# Shaping a nanobody against a TIGR03067 domain

The surface our nanobody covers is a stretch of β-strands and adjoining loops, where aliphatic and aromatic side chains mingle with polar ones. It belongs to a TIGR03067 domain-containing protein from an Acidobacteriota bacterium. All structures and binding effects here are computed, not measured, and may be mistaken.

Target sequence: MKRVLLAAVMSVMCGVLSGSAQEDVTGSWAMEITNPLGLTNKVALVLEQDGETVTGMAGDTPLEGSVDGGDIVMAYDVPETQVGPMTLTFEGTVDGSSMEGAVTFGHFASGTWTAAKEE

Starting nanobody: QVQLQESGGGLVQAGGSLRLSCAASGNIVRTHDMGWYRQAPGKEREFVAGINSGDTAYADSVKGRFTISRDNAKNTVYLQMNSLKPEDTAVYYCAAFSPTDYILYWGQGTQVTVSS

Here is the predicted structure of the unmutated complex.
């Protein structure tokens, strides 16, 4: 009987099926944000992933988020705006060394974003 | 306080031209991203064009026909609209976007009507 082979296969499949993130977003990324007037800003994005939890920096601003499968959500606050802290929320998809999606600027405006992984 | 006032709308025949102006308060043309949106009857407001100190952007539907420009001394943004089509009929809104506060400000709108 090949019970050991079945157990080994199930163990490997259980490890793979444990809900691991599709891609590890850990690393440095060149992000571009397109605002509601079609104009772009470049932002350095440095991410660290632990399970589904993402932490890091957008420029000099700390951010937090999560990855679930190929879906990513990240947010950071911009302190000291005319209306107090402003939260930027990034929702999108991860495809290897690329990410893209929508960004919201609090509840005032929205735009789009892309990111490319740097070496 | 950010205030935006559009002018230059009106009725024009297809193939014609119009120039919209947006007078802005507080020297914001120099410090903000500026642009234009439009809203046709029964549709959502859509992006038309944007400008800042280094760049311009256009919706695909207006590229080659519309030109955005600015005059920092007059604190005014312009939209030159050429080769107008009935599909360009809309209320045109001037907009300003603060690159540091992420607030989007709107003008009151000016009607553009393109007859066939």
């Amino acid at each position: 009987m090949k019970r050991v082979l079945l157990a080994a296969v199930m163990s490997v499949m259980c490890g793979v099926l444990s809900g691991s993130a599709q891609e590890d977003v850990t690393g440095s990324w060149a992000m571009e944000i397109t605002n509601p007037l079609g104009l772009t800003n470049k932002v350095a994005l440095v991410l660290e992933q632990d399970g589904e939890t993402v932490t890091g920096m957008a420029g000099d601003t700390p951010l937090e988020g999560s990855v679930d499968g190929g879906d990513i959500v990240m947010a950071y606050d911009v302190p000291e705006t005319q209306v107090g802290p402003m939260t930027l929320t990034f929702e999108g998809t991860v495809d290897g060394s690329s990410m893209e999606g929508a960004v919201t600027f609090g509840h005032f405006a929205s735009g789009t974003w892309t990111a490319a992984k740097e070496e | 306080q950010v205030q935006l006032q559009e002018s230059g709308g009106g009725l024009v025949q297809a193939g014609g031209s119009l120039r919209l102006s947006c007078a802005a308060s507080g020297n914001i043309v120099r410090t903000h991203d500026m642009g234009w949106y439009r809203q046709a009857p029964g549709k959502e407001r859509e992006f038309v064009a944007g400008i800042n100190s280094g760049d311009t952007a256009y919706a695909d539907s207006v590229k080659g026909r519309f030109t955005i420009s600015r005059d920092n001394a007059k604190n005014t943004v312009y939209l030159q609209m050429n080769s107008l089509k009935p599909e360009d009929t809309a209320v045109y809104y001037c907009a300003a976007f603060s690159p540091t506060d992420y607030i989007l400000y709107w003008g009151q709108g000016t009607q553009v009507t393109v007859s066939s």

We number each chain sequentially, without an antibody numbering scheme. At the outset, the nanobody's CDR1, CDR2 and framework meet the target segment from Asn35 to Leu39, while CDR3 also reaches target Gln82 and Phe105. Mutations are always in the nanobody. Each mutant is built on and compared with the reference, our best design so far.

## 1. A57P/F97Y

This pair is predicted to diminish binding. In CDR2, Pro57 keeps alanine's contact with target Gly38 and adds Leu39. In CDR3, Tyr97 touches the same target residues as phenylalanine: Asn35, Pro36, Leu37 and Phe105. Its hydroxyl may be unwelcome in this largely nonpolar spot, though this mutant cannot separate the two mutations.

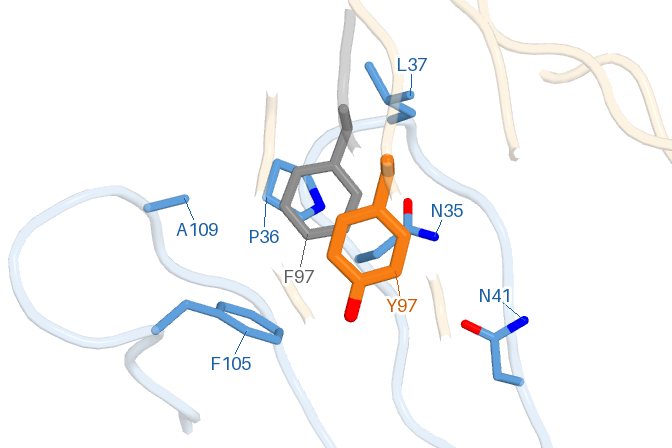
F97Y near target Asn35, Pro36, Leu37 and Phe105, with the old side chain gray, the new one orange and target residues blue. In every panel, a dashed line is a polar contact in that particular model; the discussion ignores those that don't recur across predictions.

## 2. D33R/L104I

The modelled interface deteriorates sharply, and no reliable pose emerges. In the reference, CDR1's Asp33 hydrogen-bonds to target Asn35, and CDR3's Leu104 rests on target Pro36 and Ala109. Either arginine's length and opposite charge or isoleucine's branching could be responsible.

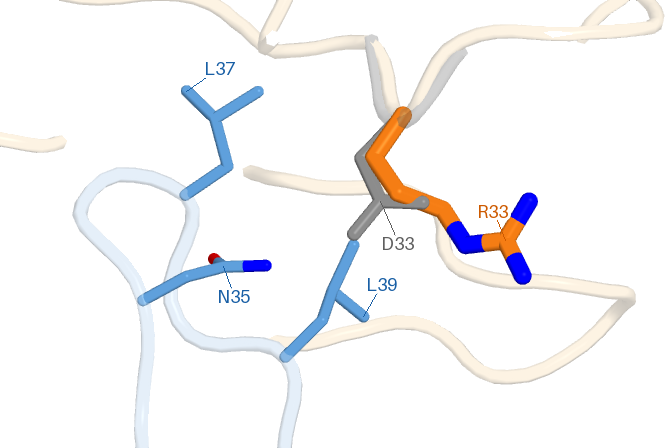
D33R laid onto the earlier pose, beside target Asn35, Leu37 and Leu39.

## 3. D33Q/F97W

Predicted binding falls with these mutations. Gln33 preserves the hydrogen bond to target Asn35, and Trp97 keeps the old ring's partners while adding target Ala109. The contacts don't explain the decline, which might reflect the lost charge or the larger ring.

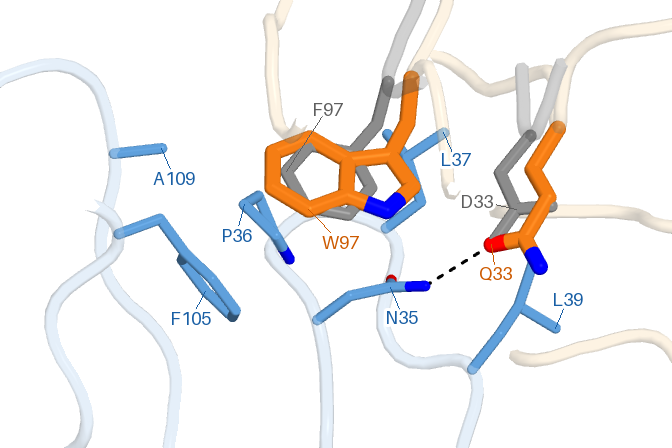
D33Q/F97W with target Asn35, Pro36, Leu39, Phe105 and Ala109.

## 4. A57P

On its own, A57P leaves predicted binding essentially unchanged, so we keep the reference. Proline again reaches target Leu39, while framework Tyr37 stops packing against target Pro36. This points to F97Y as the likely liability in the first mutant.

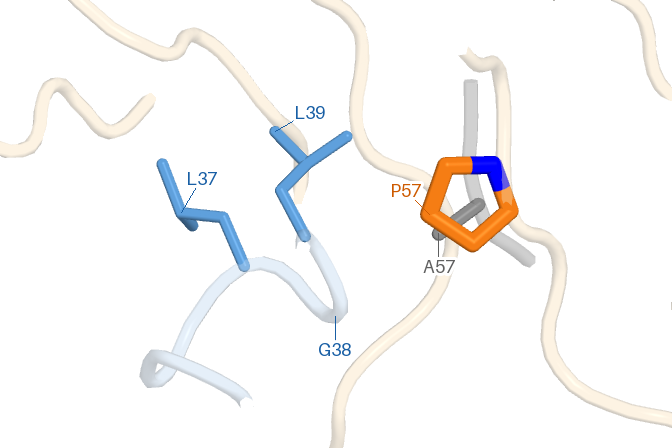
A57P beside target Leu37, Gly38 and Leu39.

## 5. T100Y/D101F

These CDR3 mutations are predicted to diminish binding greatly. Asp101 hydrogen-bonds to the side chain and backbone of target Gln82, whereas Phe101 only leans on target Thr81. Tyr100, like the threonine it replaces, merely grazes target Val78. Perhaps two adjacent rings are hard to accommodate for so little packing.

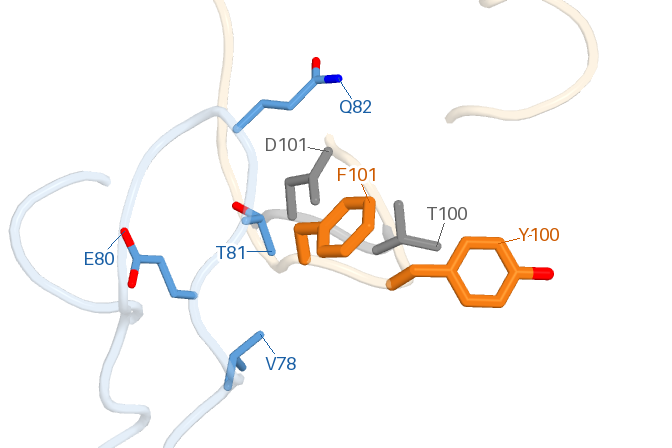
T100Y/D101F near target Val78, Thr81 and Gln82.

## 6. M34V/D101L

The modelled interface improves, and this mutant becomes the reference. Val34 in CDR1, like methionine, only brushes target Leu37. Leu101 gives up the bonds to target Gln82 and finds no stable partner, so those bonds appear dispensable.

The gains lie elsewhere. Nanobody Asp33 and Pro99 engage target Asn41, and Tyr102 trades target Val78 for Ile33. CDR3 seems to settle differently, but we cannot credit either mutation alone.

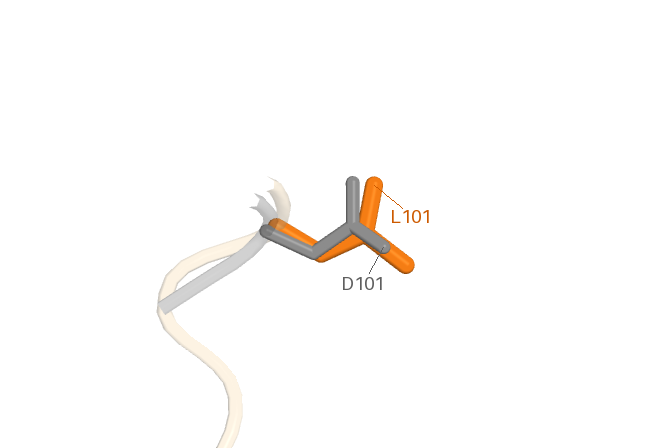
D101L, with the old nanobody laid onto the new pose and no target residue close enough to draw.

## 7. Y102L

This CDR3 mutation is predicted to boost binding, and we carry it forward. Tyrosine lies against target Ile33, Thr61, Leu88 and Phe105, and hydrogen-bonds to the backbone of Ala58. Leucine loses that bond but nestles among target Ile33, Val43, Ala58, Leu88 and Phe90.

Meanwhile, the backbones of nanobody Thr100 and Leu101 gain hydrogen bonds to target Asp60 and Thr61. Plausibly, the smaller, nonpolar side chain fits this hydrophobic pocket better and draws the loop alongside.

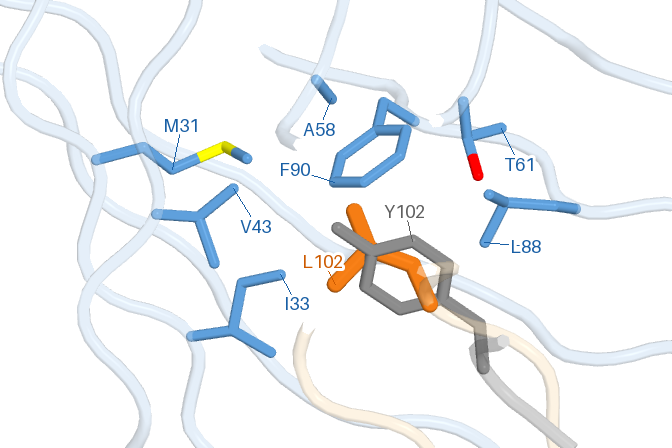
Y102L among target Ile33, Val43, Ala58, Thr61, Leu88 and Phe90.

## 8. L102I

With isoleucine, the modelled interface deteriorates severely. It retains target Ile33, Val43 and Ala58 and gains a backbone hydrogen bond to Tyr76, but misses Leu88 and Phe90. The bond from nanobody Thr100 to target Asp60 also disappears. These side chains are isomers, so shape probably matters: branching nearer the backbone may keep isoleucine from filling the pocket.

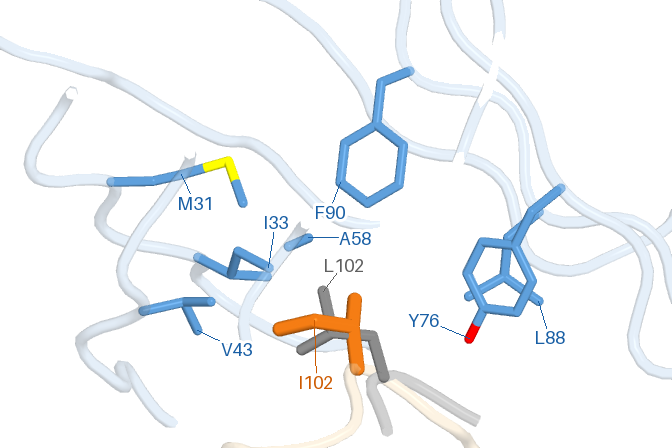
L102I among target Ile33, Val43, Tyr76, Leu88 and Phe90.

## 9. G35A

Predicted binding drops steeply, and the nanobody cannot be placed with confidence. Its Gly35, at the end of CDR1, only skims target Leu37. The absence of a side chain may be what leaves room for that leucine.

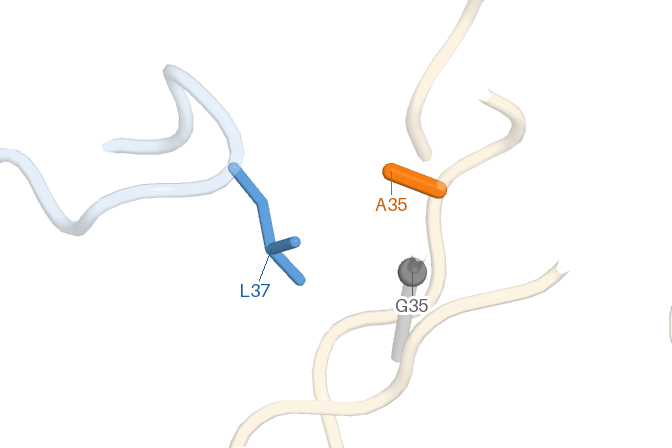
G35A next to target Leu37.

## 10. D33N

This small substitution is predicted to diminish binding greatly. Asn33 keeps aspartate's hydrogen bonds to target Asn35 and Asn41 and its contact with Leu39, so the contacts offer no explanation. One possibility is that a charged carboxylate accepts hydrogen bonds from those two amides more strongly than a neutral group does.

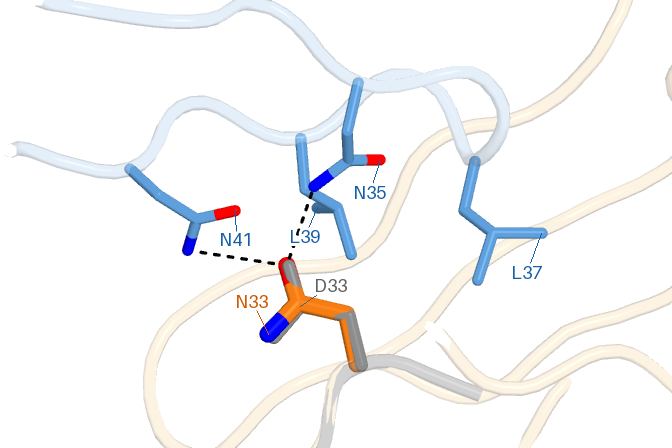
D33N with target Asn35, Leu39 and Asn41.

## 11. G35F/P99S

The modelled interface deteriorates drastically, leaving no trustworthy pose. Phenylalanine puts a whole ring where even alanine is poorly tolerated, probably crowding target Leu37. Serine also replaces the CDR3 proline that rests on target Asn41, but its share is unknown.

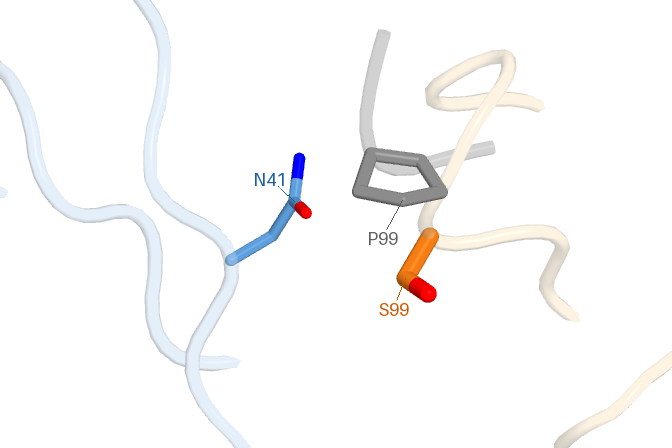
P99S beside target Asn41.

## 12. A57P/L101S

Together, these mutations are predicted to boost binding, and both enter the reference. Pro57 adds its familiar contact with target Leu39. Ser101 keeps leucine's backbone hydrogen bond to target Thr61, and framework Leu4 gains one to target Gln82.

Since Leu101's side chain has no packing partner, a small polar replacement may suit it. However, A57P has only been tested alone in an earlier background, so the credit remains uncertain.

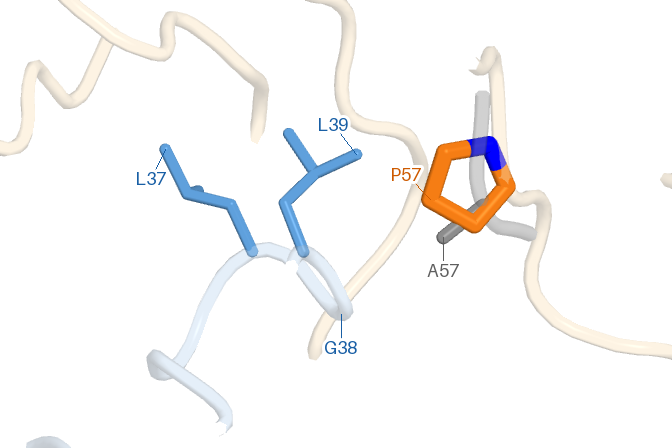
A57P against target Leu37, Gly38 and Leu39.

## 13. P99L

Predicted binding holds about level, and the reference stays. Leucine rests on target Asn41 just as proline does. In the framework, Gln108 gains a hydrogen bond to target Gln82's backbone, while Trp106 loses target Phe108. Proline's rigid ring seems unnecessary here.

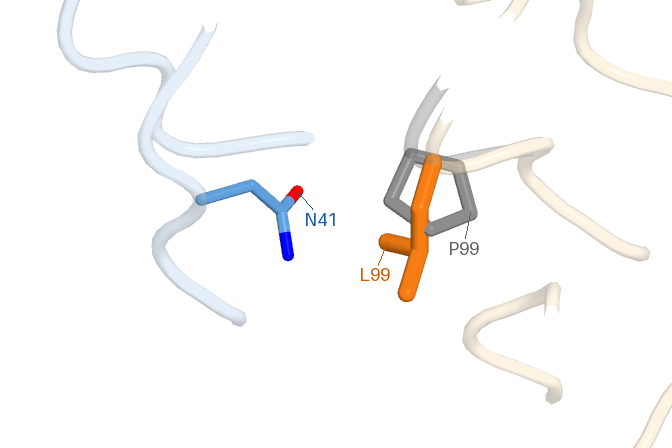
P99L beside target Asn41.

## 14. I51L

The modelled interface neither improves nor deteriorates appreciably, so we retain isoleucine. Both isomers sit at the fringe of target Leu39, which probably makes branching unimportant at this CDR2 position.

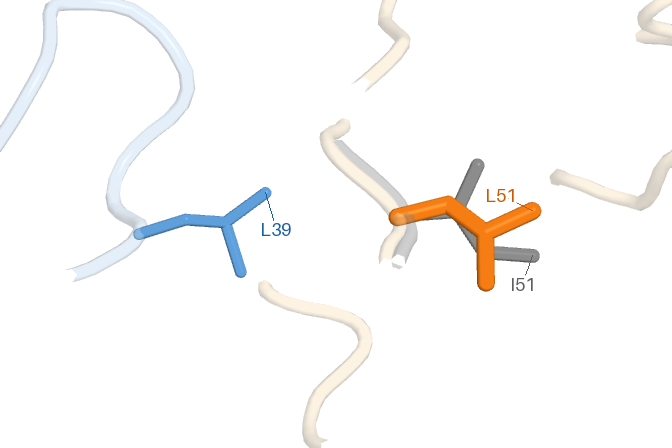
I51L near target Leu39.

## 15. G35A/P99L

This combination is predicted to diminish binding sharply. The pose shifts, with Ala35 pressing on target Leu37 and Leu99 moving from target Asn41 to Phe105. Framework Tyr37 loses both its packing and its hydrogen bond to target Pro36, bonding to Leu37's backbone instead. Given the two single mutants, alanine's extra methyl is the likely cause.

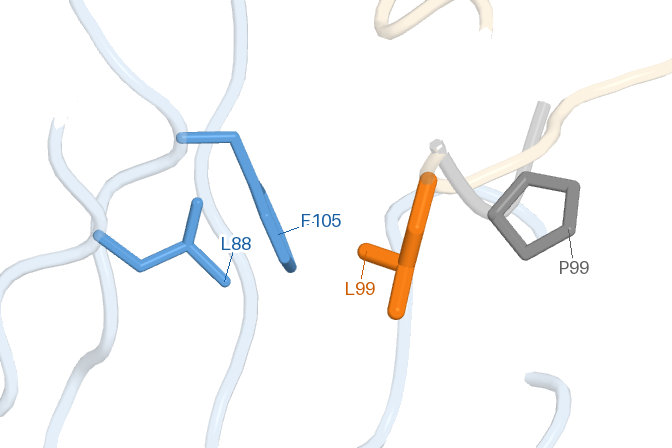
P99L near target Leu88 and Phe105, with the old nanobody laid onto the new pose.

## 16. S101T/Y105L

Predicted binding is much the same, and neither CDR3 mutation is kept. Thr101 preserves the bond to target Thr61, as we might expect for one made through the backbone. Nanobody position 105 has no lasting target contact as either tyrosine or leucine.

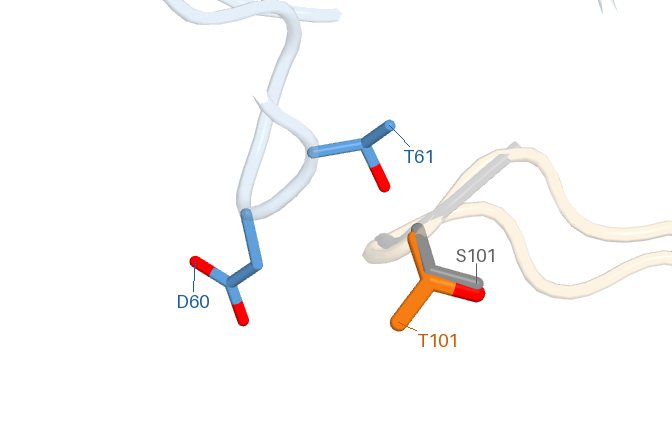
S101T beside target Asp60 and Thr61.

## 17. D33W/I51W

The modelled interface deteriorates heavily, with no dependable pose. Trp33 removes the carboxylate that bonds to target Asn35 and Asn41, and Trp51 adds bulk near target Leu39. The loss of aspartate could be enough, but the two effects are not separated.

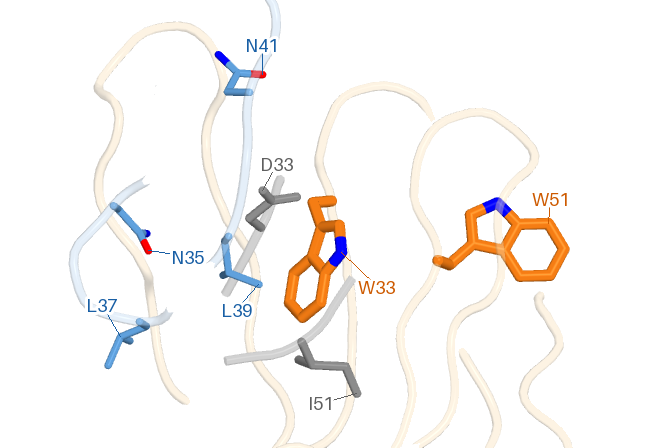
D33W/I51W around target Asn35, Leu37, Leu39 and Asn41.

## What this target asks of a binder

Our best design is mutant 12, which differs from the start by M34V/A57P/D101S/Y102L. It is predicted to bind far better, with a confidently modelled interface.

Final nanobody: QVQLQESGGGLVQAGGSLRLSCAASGNIVRTHDVGWYRQAPGKEREFVAGINSGDTPYADSVKGRFTISRDNAKNTVYLQMNSLKPEDTAVYYCAAFSPTSLILYWGQGTQVTVSS

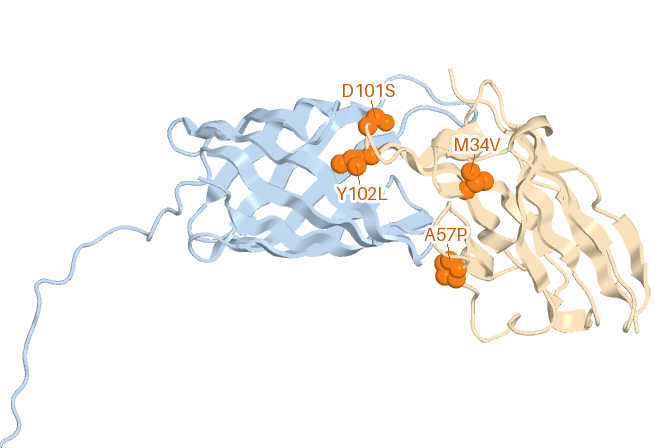
The final complex, with the target pale blue, the nanobody pale orange and the side chains that differ from the start as orange spheres.

The predictions favor leucine at nanobody position 102, in the hydrophobic pocket around target Ile33, Val43 and Ala58. Beside it, the backbone of nanobody residues 100 and 101 bonds to target Asp60 and Thr61, with serine or threonine suiting position 101.

Along the target segment from Asn35 to Asn41, they favor Asp33 to engage both asparagines, Gly35 to leave room for target Leu37, and Phe97 against target Asn35, Asn41 and Phe105. Nanobody Tyr37 and Leu104 rest on target Pro36, and Trp106 covers target Phe108, though none of these three is varied alone. Nanobody positions 51, 99 and 105 each tolerate leucine.

The predictions argue against replacing the nanobody's Asp33, even with asparagine, against adding any bulk at 35 and against isoleucine at 102. More tentatively, they discourage larger rings at 97 and paired aromatics at 100 and 101.